Side-chain preferences of a nanobody directed at a peptidase S26 domain

An arginine on a target loop, met by both aromatic and acidic binder side chains, was the most distinctive residue of this site. Beside it lay hydrophobic strand residues and further arginines. The target was a peptidase S26 domain-containing protein from Actinomycetota, and the binder a 121-residue nanobody, numbered sequentially rather than by an antibody scheme. All structures and binding changes were computed by a model, and none was measured.

Target sequence: MQPLGRWPARRVLVRGPSMSPTLQHGDTVIAVRGAPREGDVVLVSWASRPRQLSVKRAVRPEPGGWHVRGDNRFGSTDSRELGPATVHAVVRWRLWPRPRRL

Starting nanobody: QVQLQESGGGLVQPGGSLRLSCAASGGSSGPYRMSWVRQAPGEGREWVSSINSFIDSTFYADSVKGRFTIARDNVKNTLYLLMDSLKSDDTAVYYCAKAHPLAPEDDYDHWGQGTQVTVSS

Co-folded model of the target and the binder:
């Protein structure tokens, strides 16, 4: 009976190429609070860059957070260089240019 | 076409307080990162404080922690910097700046004109 629709879903405009081809610069996505699982697309930050947020793929938990990687096979600055990341949200859908579940 | 206008600077004695304001107009209502950045005469720009609206987090340079407070009034679309316990080395032009939350830390899309803060006895 209690309403459950108070998830803090938030729109995020993707910046940069690291999640290509899954997500492109300029895609609009929806991020929600929640515990990540392996394979989820996630919004993260690193201790070395705490003010910058990034969109990456959660690979595995590790001490200090999550090992995350970009999907772009031509390169991504991610946990391979920066270590474990703090996960702030799970990216569930791309809304633009066309809706797709992630 | 975001426009940022700072105000509230002035002359104050050491130990004093000041509140800076940054009125924002234009731009989208989406998540943002806004910062205060200062520049003392003859020096480079120094980041002071940031707020990230997506994760509801605030950040401070070590030199201002415990003395300065960043805050946002979403109704007035105004960013504030509350400065307490001011010291002479806080003297600088203070700029308001706005960026996408996913932008690199020092990369800003929009800057204000600046407001002068002078701390002297």
């Amino acid at each position: 009976m209690q309403p459950l629709g108070r998830w803090p879903a938030r729109r995020v405009l993707v910046r940069g190429p690291s999640m290509s081809p899954t997500l492109q610069h300029g895609d609009t996505v929806i991020a929600v609070r929640g515990a990540p699982r392996e394979g989820d697309v996630v919004l993260v930050s690193w201790a070395s860059r705490p003010r910058q947020l990034s969109v990456k793929r959660a690979v595995r938990p590790e001490p200090g957070g999550w090992h995350v990687r970009g999907d772009n096979r031509f390169g991504s600055t991610d946990s391979r260089e920066l270590g474990p990341a703090t996960v702030h949200a799970v990216v569930r859908w791309r809304l633009w240019p066309r809706p797709r579940r992630l | 076409q975001v426009q940022l206008q700072e105000s509230g600077g002035g002359l104050v004695q050491p130990g004093g307080s000041l509140r800076l304001s940054c009125a924002a107009s234009g731009g989208s209502s989406g998540p943002y990162r806004m910062s205060w950045v200062r520049q003392a005469p003859g020096e480079g720009r120094e980041w002071v404080s940031s707020i990230n609206s997506f994760i509801d987090s605030t950040f401070y340079a070590d030199s201002v922690k415990g003395r300065f407070t960043i805050a946002r009034d979403n109704v007035k679309n105004t960013l504030y910097l509350l400065m307490d316990s001011l010291k002479s080395d806080d003297t600088a032009v203070y700029y308001c700046a706005k960026a996408h939350p996913l932008a690199p830390e020092d990369d800003y899309d929009h800057w204000g004109q600046g407001t002068q803060v002078t701390v002297s006895s």

In the starting model, binder W47, F59 and E105 surrounded that arginine, target R51. Binder F54 and L102 rested on target V12 and L53, while binder D56 and D107 paired with target R10 and R15, respectively. Each mutant was made from the working design, the best sequence up to that point.

1. Carrying L102V in CDR3, the binder was predicted to bind far worse than the working design. Leucine had lain against target V12, V14, R15 and L53. The mutant could not be placed reliably, so it is only an inference that the shorter valine failed to span this patch.

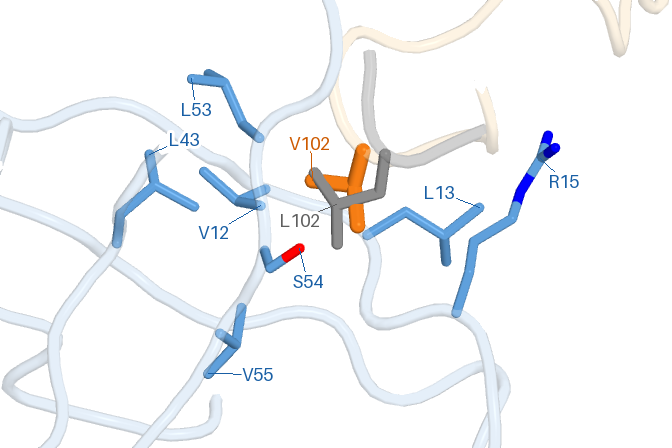
L102V near target V12, R15 and L53, with the old side chain gray, the new one orange and target residues blue. In every panel, a dashed line is a polar contact in that particular model; the description keeps to bonds found in a majority of the models.

2. For F59I in CDR2, predicted affinity went down. Isoleucine touched target P50 and R51 as phenylalanine had, and binder E105 gained a hydrogen bond to the backbone of target Q52. These contacts did not explain the decline.

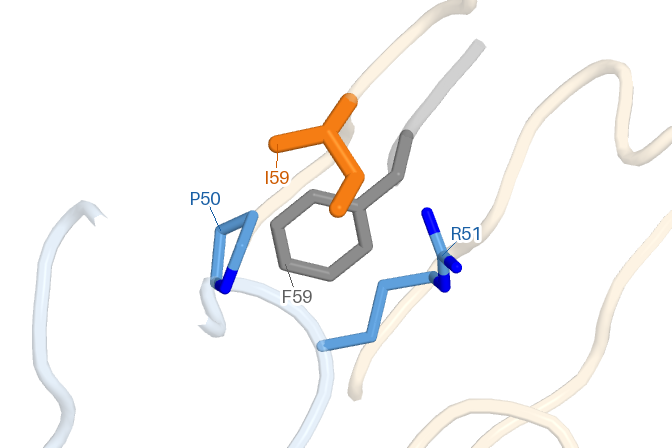
F59I beside target P50 and R51.

3. Per the model, P101T in CDR3 probably impaired recognition of the target. A hydrogen bond between the proline backbone and that of target L53 gave way to packing on L53. Binder P31 gained contact with target R10, and binder L102 with target S54 and V55, but binder D56 lost its salt bridge to R10. That loss, or a hydroxyl beside hydrophobic L53, may have outweighed the gains.

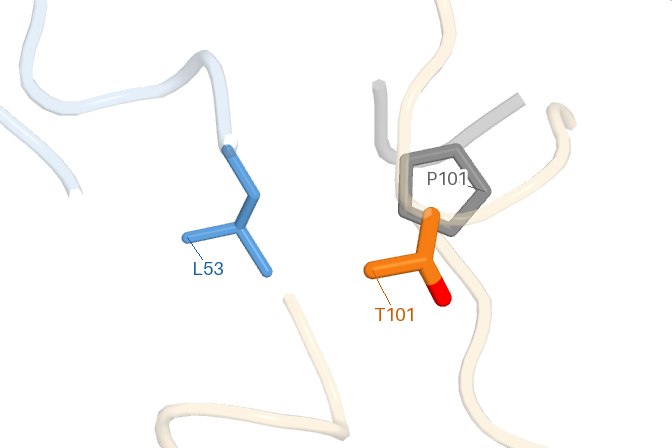
P101T beside target L53.

4. F59E was evaluated for its effect on binding, and the prediction was strongly unfavorable. Where phenylalanine had covered target P50 and R51, glutamate yielded no dependable complex. A negative charge apparently could not replace nonpolar packing here, even next to an arginine.

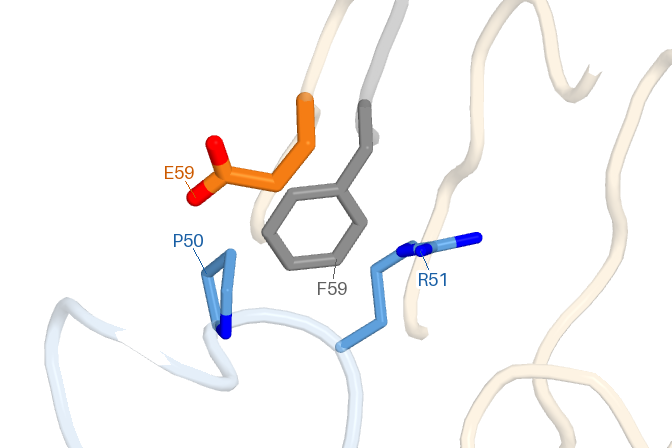
F59E beside target P50 and R51.

5. With G30D in CDR1, the binder was expected to bind better than the working design. Glycine had made no lasting target contact, whereas aspartate formed a salt bridge with target R11. The gain plausibly came from adding a charge pair without displacing an existing contact. G30D was carried forward.

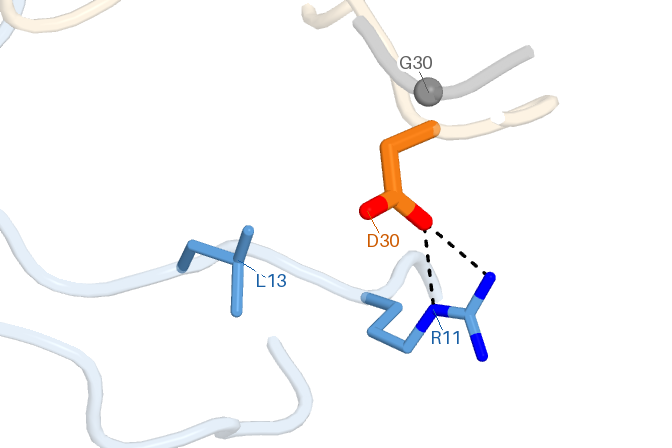
G30D beside target R11 and L13.

6. Computed affinity fell with F59V. Valine only grazed target P50 and R51, against which phenylalanine had rested, and was probably too short to cover them. A new contact between binder L102 and target V55 did not compensate.

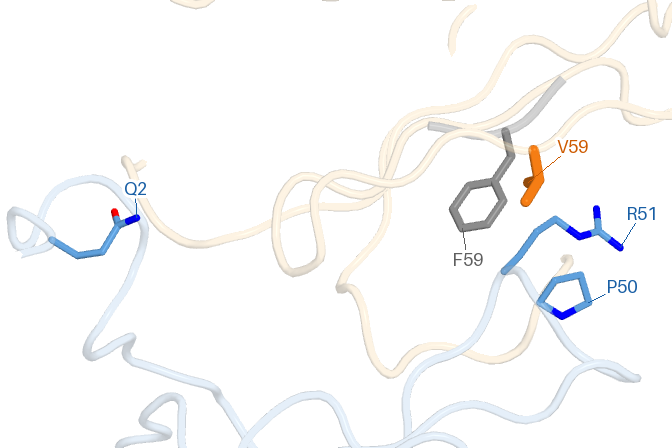
F59V with target Q2, P50 and R51.

7. According to the model, I55V in CDR2 probably weakened recognition. Both side chains contacted target L53 and H88, so the partners alone offered no explanation. Valine, one carbon smaller, may have filled the space less snugly.

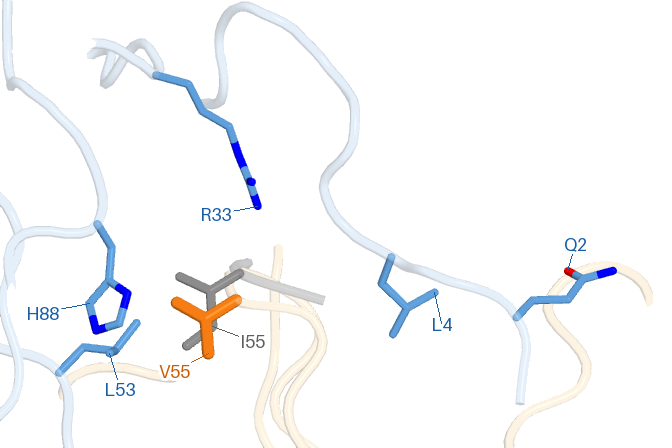
I55V among target residues including L53 and H88.

8. When Y108P in CDR3 was assessed, the predicted effect on binding was highly unfavorable. Tyrosine had merely brushed target R51, yet the mutant had no credible binding geometry. Proline restricts the backbone and removes its amide hydrogen, which may have disturbed the loop, as might the loss of the aromatic ring.

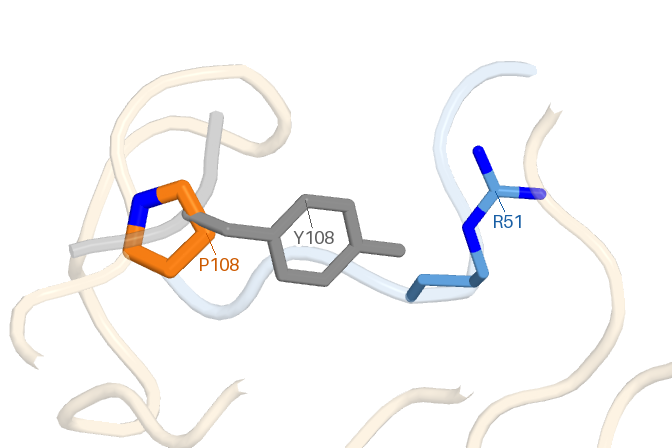
Y108P beside target R51.

9. Bearing H100W in CDR3, the binder was predicted to bind much worse than the working design. Histidine had hydrogen-bonded to the backbone of target L13 and lain against L13 and R15. No trustworthy arrangement emerged with tryptophan, whose larger ring was perhaps too bulky.

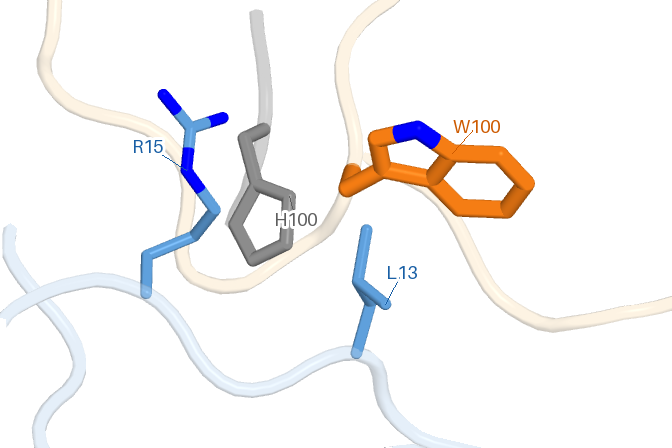
H100W beside target L13 and R15.

10. Modelled affinity rose with H100S. Serine gave up histidine's hydrogen bond and only skimmed target L13 and R15. Binder L102 exchanged contact with target V14 for L43, and the backbone of binder F54 lost its hydrogen bond to target R10. These changes did not readily explain the gain, although a smaller residue may have let CDR3 settle differently. H100S joined G30D in the working design.

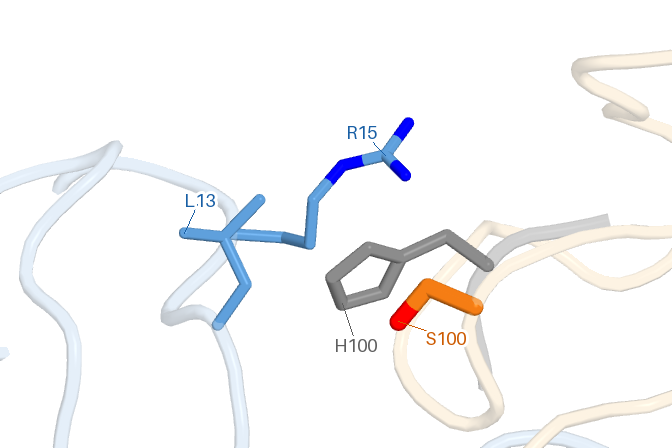
H100S beside target L13 and R15.

11. The model indicated that Y108K probably impaired recognition severely. Tyrosine's contact with target R51 had again been marginal, and the mutant could not be positioned with confidence. Lysine might repel R51, but the similar result with proline suggested that tyrosine itself mattered, perhaps by supporting CDR3.

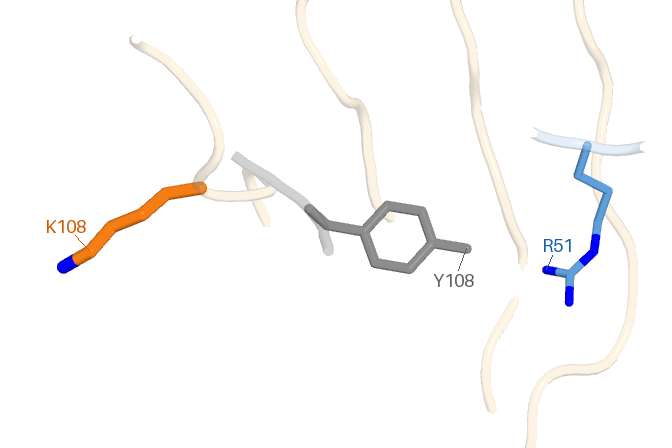
Y108K laid onto the earlier design's pose, beside target R51.

12. P101V was examined for its effect on binding, and the prediction was favorable. Valine kept proline's packing on target L53 but not its backbone hydrogen bond. Binder S100 gained a hydrogen bond to target R15, and binder L102 reached target S54 and V55. Binder R33 and E105 lost hydrogen bonds to the target R51 backbone, and E105 left target R49. Threonine, similarly shaped, had fared worse in an earlier background, suggesting that a wholly nonpolar side chain better suited L53. P101V was retained.

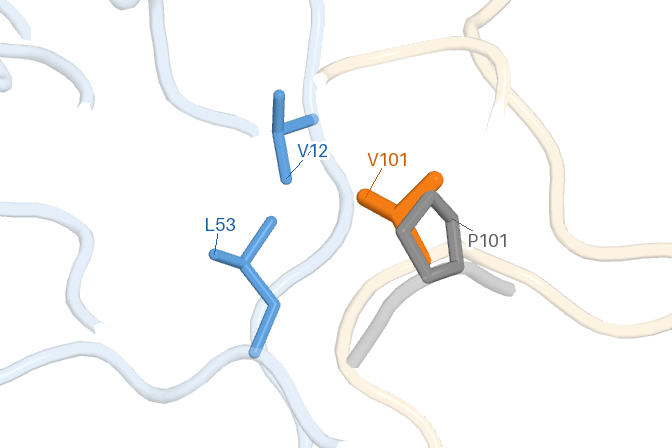
P101V beside target V12 and L53.

13. Carrying S28T in CDR1, the binder was predicted to bind much like the working design. Both residues scarcely reached target R11, consistent with a peripheral position where an extra methyl group mattered little. Binder F54 lost its packing against target R10 without evident cost. Serine was kept.

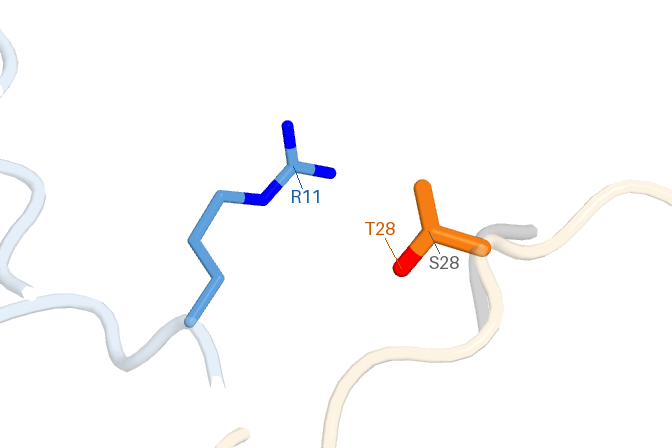
S28T beside target R11.

14. Predicted affinity dropped sharply with N52T in CDR2. Neither residue did more than graze target R51, but contacts shifted elsewhere. Binder R33 gained packing on R51 and a hydrogen bond to its backbone, and binder P31 met target V12. Meanwhile, binder D30 lost packing on target R11, and binder S100 its hydrogen bond to target R15. The harm was therefore probably indirect, perhaps through altered CDR2 shape.

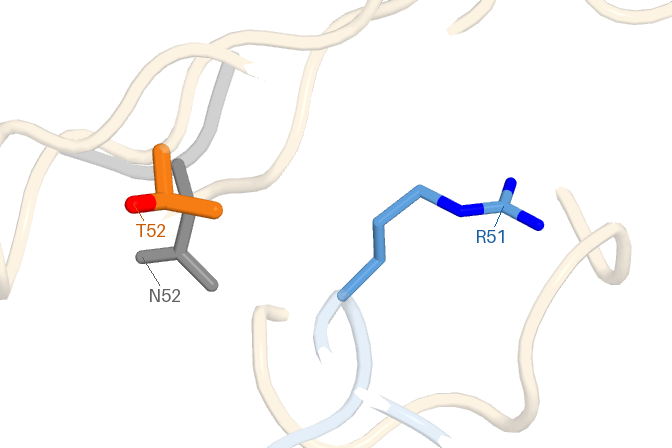
N52T beside target R51.

15. Per the model, F59L probably left recognition intact. Leucine preserved the packing on target P50 and R51, and the backbone of binder E105 gained a hydrogen bond to R51. Unlike isoleucine and valine, leucine and phenylalanine are unbranched at the β-carbon, which may have suited this surface, although the backgrounds differed. Phenylalanine stayed in the working design.

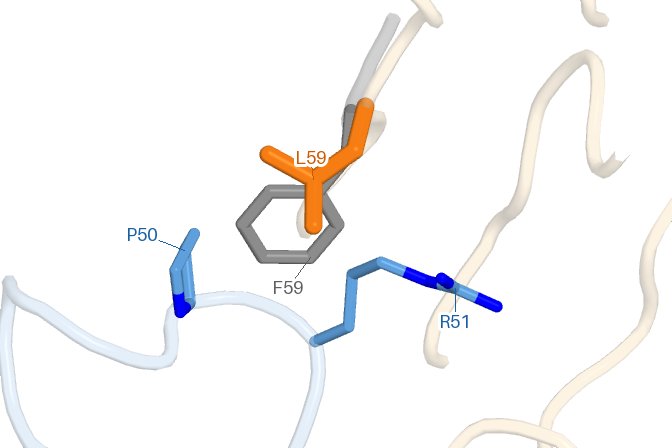
F59L beside target P50 and R51.

16. P31D in CDR1 was evaluated, and its computed effect on binding was unfavorable. Aspartate kept proline's packing on target R10, adding a salt bridge to it and a backbone-to-backbone hydrogen bond with target R11. Binder S100 traded its hydrogen bond to target R15 for one to the target L13 backbone and packed against both. These richer contacts did not account for the result; losing proline's rigidity may have cost more than they returned.

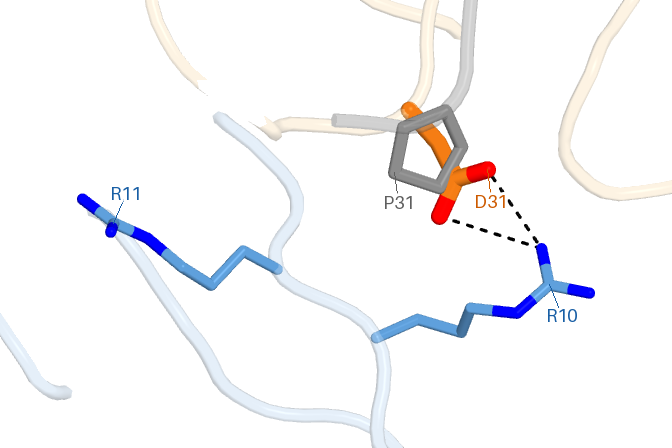
P31D beside target R10 and R11.

The best design overall combined G30D, H100S and P101V. It was predicted to bind far better than the starting nanobody, and its interface was modelled with confidence.

Final nanobody: QVQLQESGGGLVQPGGSLRLSCAASGGSSDPYRMSWVRQAPGEGREWVSSINSFIDSTFYADSVKGRFTIARDNVKNTLYLLMDSLKSDDTAVYYCAKASVLAPEDDYDHWGQGTQVTVSS

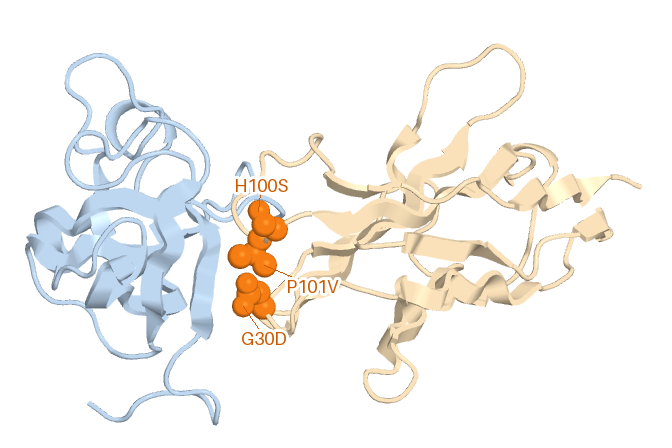
The final complex, with the target pale blue, the binder pale orange and side chains that differ from the start as orange spheres.

The predictions favored a hydrophobic center bordered by acidic residues. In the final model, binder F54 covered target R10, V12, A31, L43, L53 and A89, while binder L102 spread over target V12, R15, L43 and L53 to V55. Leucine was preferred to valine at binder position 102, as was isoleucine at 55, beside target H88. Valine suited binder position 101 against target L53, and phenylalanine or leucine suited 59 against target P50 and R51. Around this center, binder D30 paired with target R11, binder E105 with target R51, and binder D107 and D109 with target R15, which also hydrogen-bonded to the small serine favored at binder position 100.

On the binder, the predictions argued against shortening the hydrophobic anchors to valine, placing β-branched or acidic residues at 59, putting tryptophan at 100 or threonine at 101, and making the replacements tried at P31, N52 and Y108. A nearby target arginine was not enough to justify an acid: the added carboxylate improved predicted binding where it replaced an unengaged glycine, and lowered it where it replaced a phenylalanine or proline already resting on the target.